Client: The target is a DNA methylase/restriction enzyme from Actinomycetes, or possibly one domain of it.

Target sequence: MIYCLMESDPDGFAFAIIESRMFMAWQKGIGGRLKSACNFSNTVVWNNLPLPEITDDMRAQIIAAGQRILDVRKQHSGQSLADLYDPYVMPLDLRKAHEDLDKLVDRAFGAPRWFGSDDDARLQLLFADYARLTRTKERR

The starting binder is a 67-residue minibinder: MAEELLNPDLSLAERMILAGEYRVEYEEAMENAEDDPEAAERARKIYGEQLEAFDKYYLEEMAKRQQ

Co-folded model of the target and the binder:
């Protein structure tokens, strides 16, 4: 039985993954456009993300990094999110909070290094992982 | 245009994924609008309102779950 994966995001893990550049690269590579994401296709992006097995310690660090992003946004409550996420105005503490999350998530997905802004490298890793998991399922 | 993030039928998960797509589109639109302040203002209005609505919704939902 397949369930919606985020009906129970009680600790913020799914939030942290969705906020990462790894997920953004996945959305750009295989995800729908803004309008198609309003319907059942939203679950296609998440359900096909090749999530690795993640240790409890790494999971806790990812959750904490996602929470720090929310905490930093709250400290900038006098600015709109449009200002905060404008690439030319983004505050340094918010950028660092996102970078810290991205390093953790890149490592969790098996990246050999922090990819920084190289979303093509992230997508190549994700497609390789997706192909490996799909090939294993077909052979078994 | 419908306010997709404000659709009452969306689950928390669906709203989170949609907000991520808005952020991706916003970043691309702002990069493409370098040296084009009218395009930048359109992007800020279109995507900024959706991001604000989601952020408020998510923080309120998480606060409920912490009680």
């Amino acid at each position: 039985m397949i369930y919606c994966l985020m009906e129970s995001d009680p600790d913020g893990f799914a939030f942290a993954i969705i906020e990462s550049r790894m997920f953004m690269a996945w959305q750009k590579g295989i995800g729908g456009r803004l309008k198609s994401a309003c319907n059942f296709s939203n679950t296609v992006v998440w359900n096909n993300l090749p999530l690795p097995e993640i240790t409890d310690d790494m999971r806790a660090q990812i959750i904490a990094a996602g929470q720090r992003i929310l905490d930093v946004r709250k400290q900038h409550s006098g600015q709109s999110l449009a200002d905060l996420y404008d690439p030319y105005v983004m505050p340094l503490d918010l950028r660092k909070a996102h970078e810290d999350l991205d390093k953790l998530v890149d490592r969790a997905f098996g990246a050999p290094r922090w990819f920084g802004s190289d979303d093509d490298a992230r997508l190549q890793l994700l497609f390789a992982d997706y192909a490996r998991l799909t090939r294993t399922k077909e052979r078994r | 245009m419908a306010e997709e993030l404000l659709n009452p039928d969306l689950s928390l998960a669906e709203r989170m994924i949609l907000a991520g797509e808005y952020r991706v589109e916003y970043e691309e639109a702002m990069e493409n609008a370098e040296d084009d302040p009218e395009a930048a203002e359109r992007a800020r209005k279109i995507y900024g309102e959706q991001l604000e609505a989601f952020d408020k919704y998510y923080l309120e939902e998480m606060a409920k779950r912490q009680q």

What is the site like?

Consultant: It is largely helical, with loops around target Met6 to Asp9 and Asp86 to Tyr88, and the binder meets it with two helices. Every structure and binding effect here is a computational prediction, not a measurement. We compare each mutant with the incumbent, the best design so far.

Client: Take R44M. Binder Arg44, on helix 2, rests against target Ala82 and forms salt bridges with Asp83 and Asp86.

Consultant: The modelled interface deteriorates, so the starting design stays. The mutant cannot be placed reliably, probably because neutral methionine cannot pair with those acids.

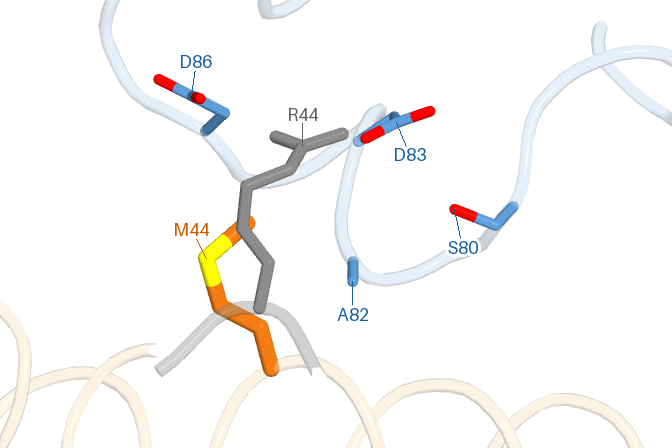
Binder replacement R44M beside target Ala82, Asp83 and Asp86, with the old side chain gray, the new one orange and target residues blue. Only one of the repeated predictions is pictured each time, with dashes for its possible hydrogen bonds; the text counts only contacts that most of the models share.

Client: And R44Y, at the same spot?

Consultant: It is expected to be a much weaker binder and is dropped. Its placement is uncertain too; a bulky ring presumably cannot substitute for the positive charge.

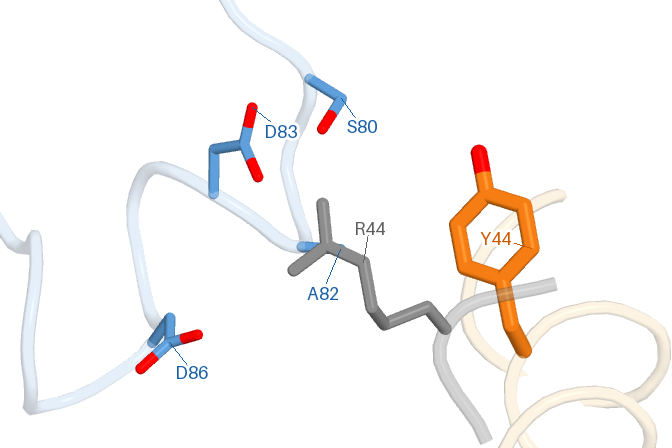
R44Y near target Ala82, Asp83 and Asp86.

Client: What about E21T? Binder Glu21, on helix 1, leans on target Gln27.

Consultant: Predicted affinity is essentially unchanged, and Glu21 stays. Threonine hydrogen-bonds to target Gln27, apparently an even trade for the old contact.

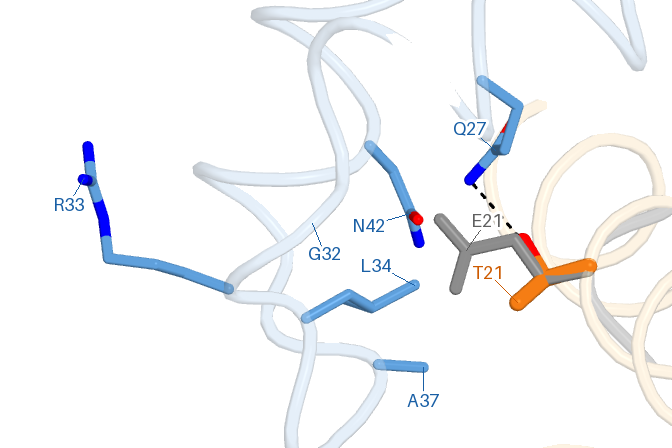
E21T near target Gln27 and Asn42.

Client: Consider L18Y, G20Y and D55V. Binder Leu18 has no steady partner, Gly20 grazes target Gln27, and Asp55 pairs with target Arg73 beside Leu81.

Consultant: The trio is expected to reduce affinity sharply and is discarded. No dependable arrangement emerges. The rings may crowd helix 1, and valine cannot hydrogen-bond to target Arg73, but these effects are not separable.

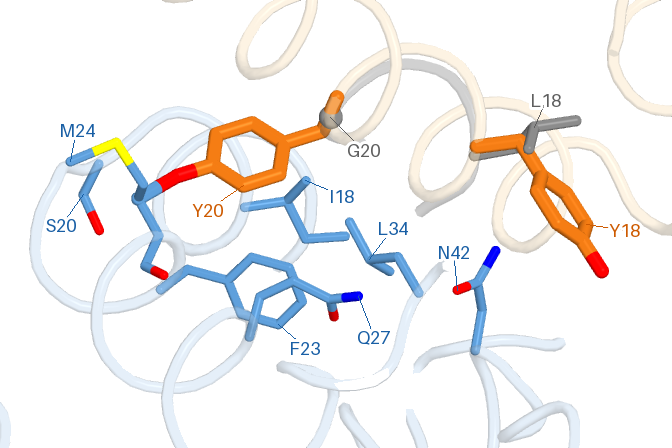
G20Y and L18Y near target Ile18, Met24, Gln27 and Asn42.

Client: How about E27M with E34R? Binder Glu27 brushes target Arg21 and Tyr85, while Glu34, in the loop, hydrogen-bonds to target Tyr88.

Consultant: The modelled interface improves, making this the incumbent. Binder Met27 lies against target Tyr85 and Met90, and Arg34 touches target Tyr88 without the hydrogen bond. A nonpolar chain plausibly suits that patch better than an acid, though either replacement could be responsible.

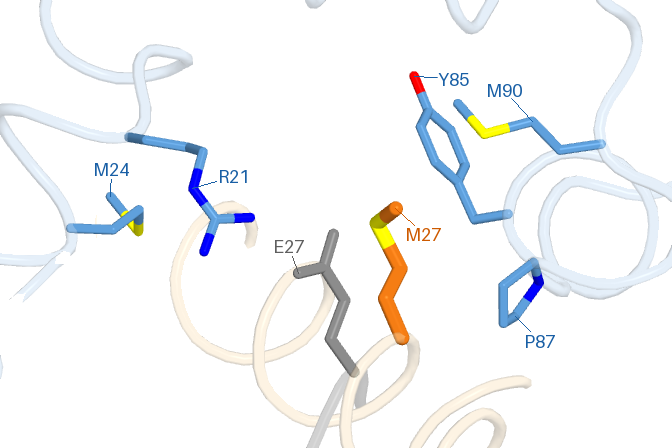
E27M near target Arg21, Tyr85 and Met90.

Client: Take A13L, R23H and E52V. Binder Ala13 touches target Leu5 and Met6. Binder Arg23 bonds to target Glu19 through both charge and backbone, near Tyr85 and the like-charged Arg73. Binder Glu52 hydrogen-bonds to the backbone of target Leu81 and Ala82.

Consultant: This mutant is predicted to bind more weakly and is set aside. Its position is unresolved. Histidine probably lacks arginine's reach and charge, and valine offers no side-chain hydrogen bond, but neither is tested alone.

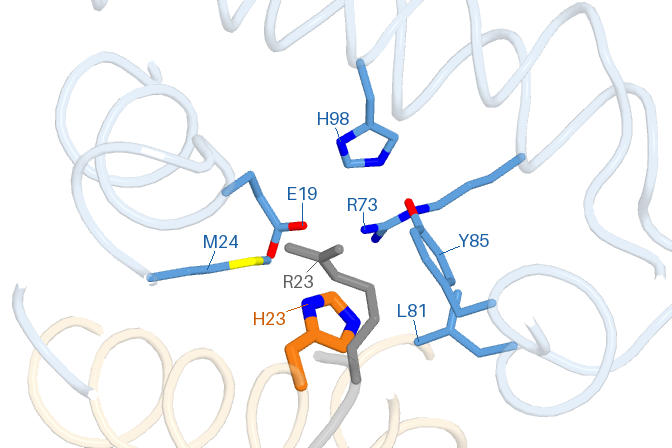
R23H near target Glu19, Arg73 and Tyr85.

Client: What does D55Q do? Binder Asp55, on helix 2, has that salt bridge with target Arg73 and touches Leu81.

Consultant: It is expected to enhance affinity greatly and becomes the incumbent. Glutamine hydrogen-bonds to target Arg73 and still touches Leu81. Elsewhere, binder Leu12 gains target Ser8 and Asp9, and binder Met16 gains Asp9. A longer, neutral chain may sit more comfortably beside a leucine, though the contacts only partly explain so large a gain.

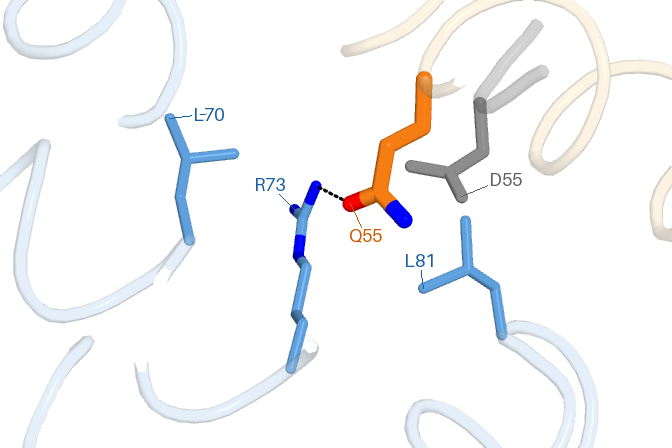
D55Q near target Leu70, Arg73 and Leu81.

Client: And R44K, where arginine meets target Ala82, Asp83 and Asp86?

Consultant: The modelled interface deteriorates, so arginine stays. Lysine keeps both salt bridges but loses target Ala82, and binder Arg65 leaves target Ser8. Charge alone seems insufficient; arginine's broad, flat tip may matter too.

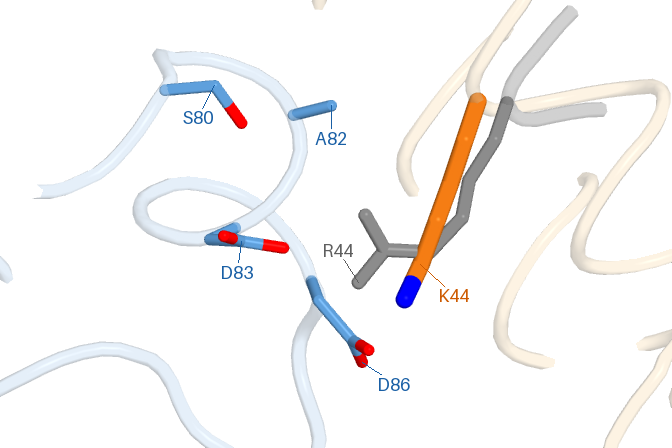
R44K near target Ala82, Asp83 and Asp86.

Client: Consider S11T, I17L and Q55D. Binder Ser11 skims target Glu7, Ile17 nestles against target Ile18, Phe23 and Asn42, and Gln55 bonds to target Arg73.

Consultant: Predicted binding is far weaker, and the incumbent stands. Binder Thr11 has no steady partner, Leu17 adds target Trp46, and Asp55 restores the salt bridge, while Leu12 loses target Ser8 and Asp9. Undoing D55Q is the likeliest cause, given its effect alone.

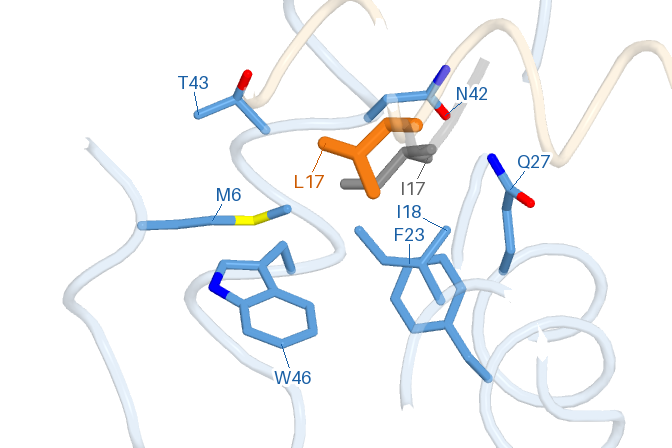
I17L near target Ile18, Phe23, Asn42 and Trp46.

Client: What of A13V, I17P and E52F? Binder Ala13 grazes target Met6 and Ile18, Ile17 sits by target Ile18 and Phe23, and Glu52 bonds to target Leu81's backbone.

Consultant: Expect a much weaker binder, so none is kept. The complex cannot be modelled with confidence. Proline may distort helix 1, and phenylalanine cannot make that hydrogen bond.

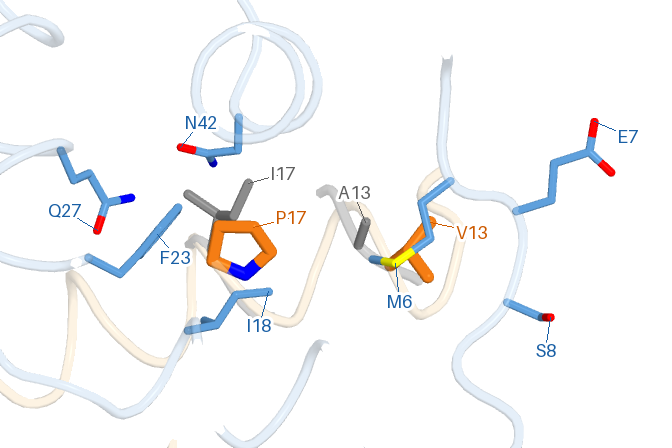
I17P and A13V near target Met6, Ile18, Phe23 and Asn42.

Client: Take R23Y, Y26H and M30F, along helix 1. Binder Arg23 holds target Glu19, Tyr26 bonds to target Ala82's backbone and touches Tyr85, and Met30 meets target Pro87.

Consultant: The modelled interface deteriorates badly, and the mutant is dropped. The binder shifts: Tyr23 touches target Met24 instead, His26 hardly reaches target Tyr85, and Phe30 keeps target Pro87. Losing both polar anchors probably contributes.

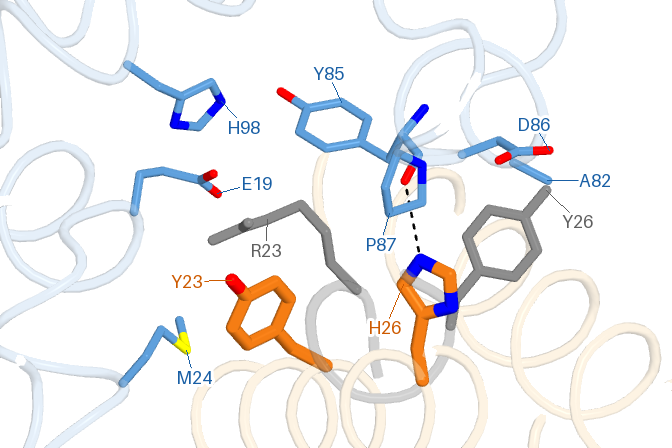
R23Y and Y26H near target Glu19, Met24, Ala82 and Tyr85.

Client: And E31K with E52R? Binder Glu31 brushes target Pro87, and Glu52 bonds to target Leu81's backbone.

Consultant: The pair is expected to reduce affinity greatly and is not kept. In a shifted arrangement, binder Lys31 contacts target Pro87 and Tyr88, but Arg52 only skims target Ser80 and Ala82. Arginine cannot accept a backbone hydrogen bond as glutamate can, which may explain the shift.

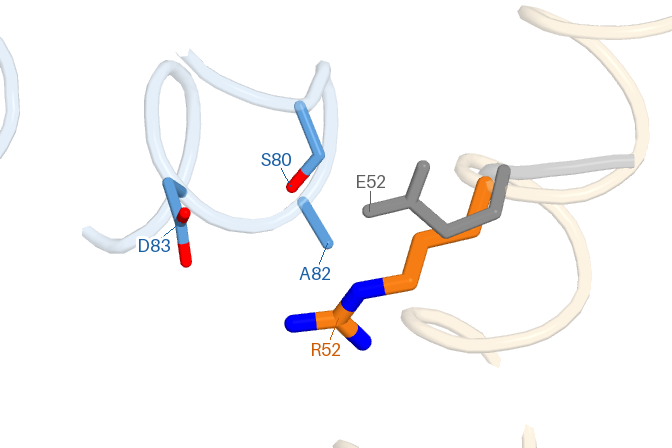
E52R near target Ser80, Ala82 and Asp83, with the old binder laid onto the new pose.

Client: How about M30T, L51W and M62N? These binder residues touch target Pro87, Leu81 and Asp9, respectively.

Consultant: This mutant is predicted to bind much more weakly and is discarded. All three partners remain, binder Trp51 adds target Tyr85, and Asn62 bonds to target Asp9's backbone. Yet the binder moves, and its Leu12 and Met16 lose target Asp9. Tryptophan's bulk might cause that, but it is not isolated.

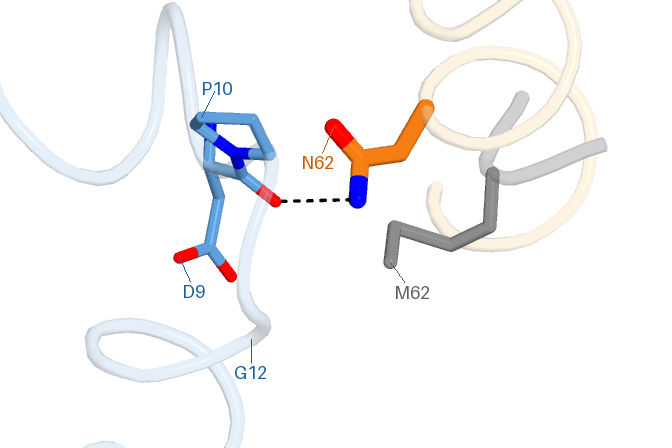
M62N near target Asp9, Pro10 and Gly12.

Client: Consider E4N, Y26N and E52D. Binder Glu4 has no steady partner, Tyr26 contacts target Ala82 and Tyr85, and Glu52 bonds to target Leu81.

Consultant: It is expected to be a weaker binder, so the incumbent stays. Binder Asn4 remains unengaged, and Asn26 and Asp52 preserve the hydrogen bonds to the target backbone. Contact with target Tyr85 is lost at position 26, suggesting the ring matters.

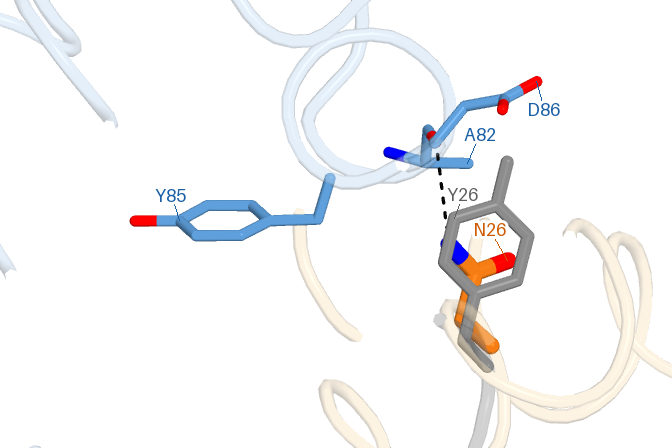
Y26N near target Ala82, Tyr85 and Asp86.

Client: What about A13I? Binder Ala13, on helix 1, only grazes target Met6 and Ile18.

Consultant: The modelled interface improves, giving a new incumbent. Isoleucine fits against target Met6, Ile18, Thr43 and Trp46, probably filling a largely nonpolar hollow. Leucine and valine here came with other replacements, so their own worth is unknown.

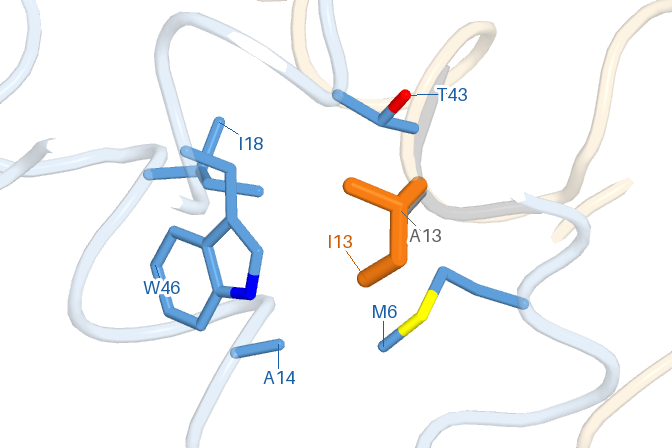
A13I near target Met6, Ile18, Thr43 and Trp46.

Client: And G20Y alone? Binder Gly20 lightly touches target Met24.

Consultant: It is predicted to bind more weakly, so glycine stays. The ring contacts target Ile18, Glu19 and Met24, but binder Arg23 loses its hydrogen bond to target Glu19's backbone. Bulk here seems to disturb that anchor.

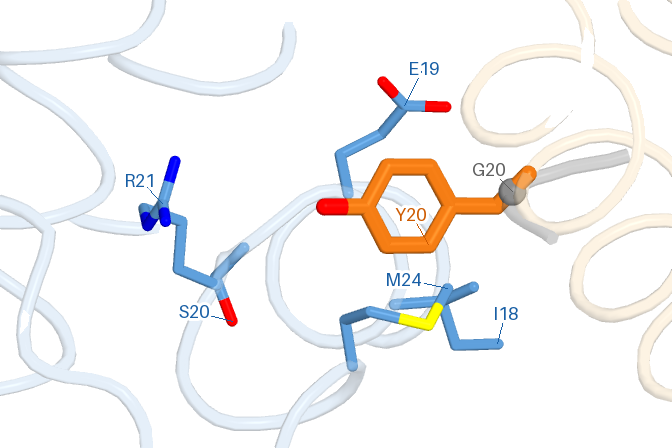
G20Y near target Ile18, Glu19 and Met24.

Client: Take L12H, L18N and M27W. Binder Leu12 touches target Ser8 and Asp9, Leu18 grazes target Asn42, and Met27 lies against target Tyr85.

Consultant: Together they are expected to enhance affinity, and all join the incumbent. Binder His12 skims target Glu7, Ser8 and Asp9, Asn18 hydrogen-bonds to target Asn42, and Trp27 spans target Tyr85 and Pro87. Each plausibly matches its surroundings, but this mutant cannot apportion the credit.

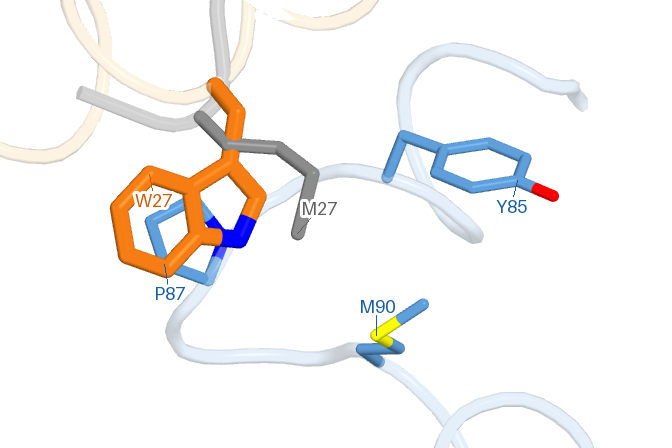
M27W near target Tyr85, Pro87 and Met90.

Client: What does H12L do, given histidine's light contact with target Glu7, Ser8 and Asp9?

Consultant: The modelled interface deteriorates, so histidine stays. Leucine brushes target Glu7 and Asp9, and binder Tyr58 regains a hydrogen bond to Asp9. The contacts do not explain the loss, though a polar ring may suit this acidic loop.

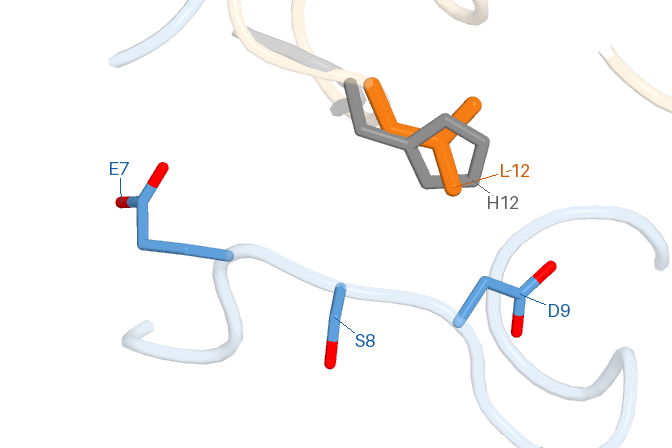
H12L near target Glu7, Ser8 and Asp9.

Client: Which design is best overall?

Consultant: The one carrying L12H, A13I, L18N, E27W, E34R and D55Q. It is predicted to bind far more tightly than the starting design, with a confidently modelled interface.

Final sequence: MAEELLNPDLSHIERMINAGEYRVEYWEAMENARDDPEAAERARKIYGEQLEAFQKYYLEEMAKRQQ

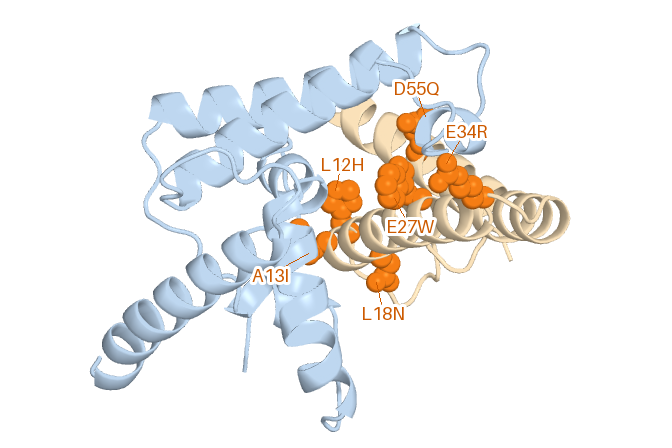
The whole final complex, with the target pale blue, the binder pale orange and side chains that differ from the start as orange spheres.

Client: So what does this target want from a binder?

Consultant: The predictions favor arginine at binder position 44 for target Asp83 and Asp86, glutamine at 55 between target Arg73 and Leu81, isoleucine at 13 by target Trp46, and histidine over leucine at 12.

On evidence from combined replacements, they also favor binder Arg23 for target Glu19, Tyr26 for target Ala82 and Tyr85, and an acid at 52 for target Leu81's backbone. The same caveat covers a large nonpolar residue at 27 against target Tyr85 and Asn18 opposite target Asn42.

They argue against replacing binder Arg44, even with lysine, against tyrosine at 20 or aspartate at 55, and, less directly, against proline within helix 1. Extra contacts tend not to pay when they cost an existing anchor or shift the binder.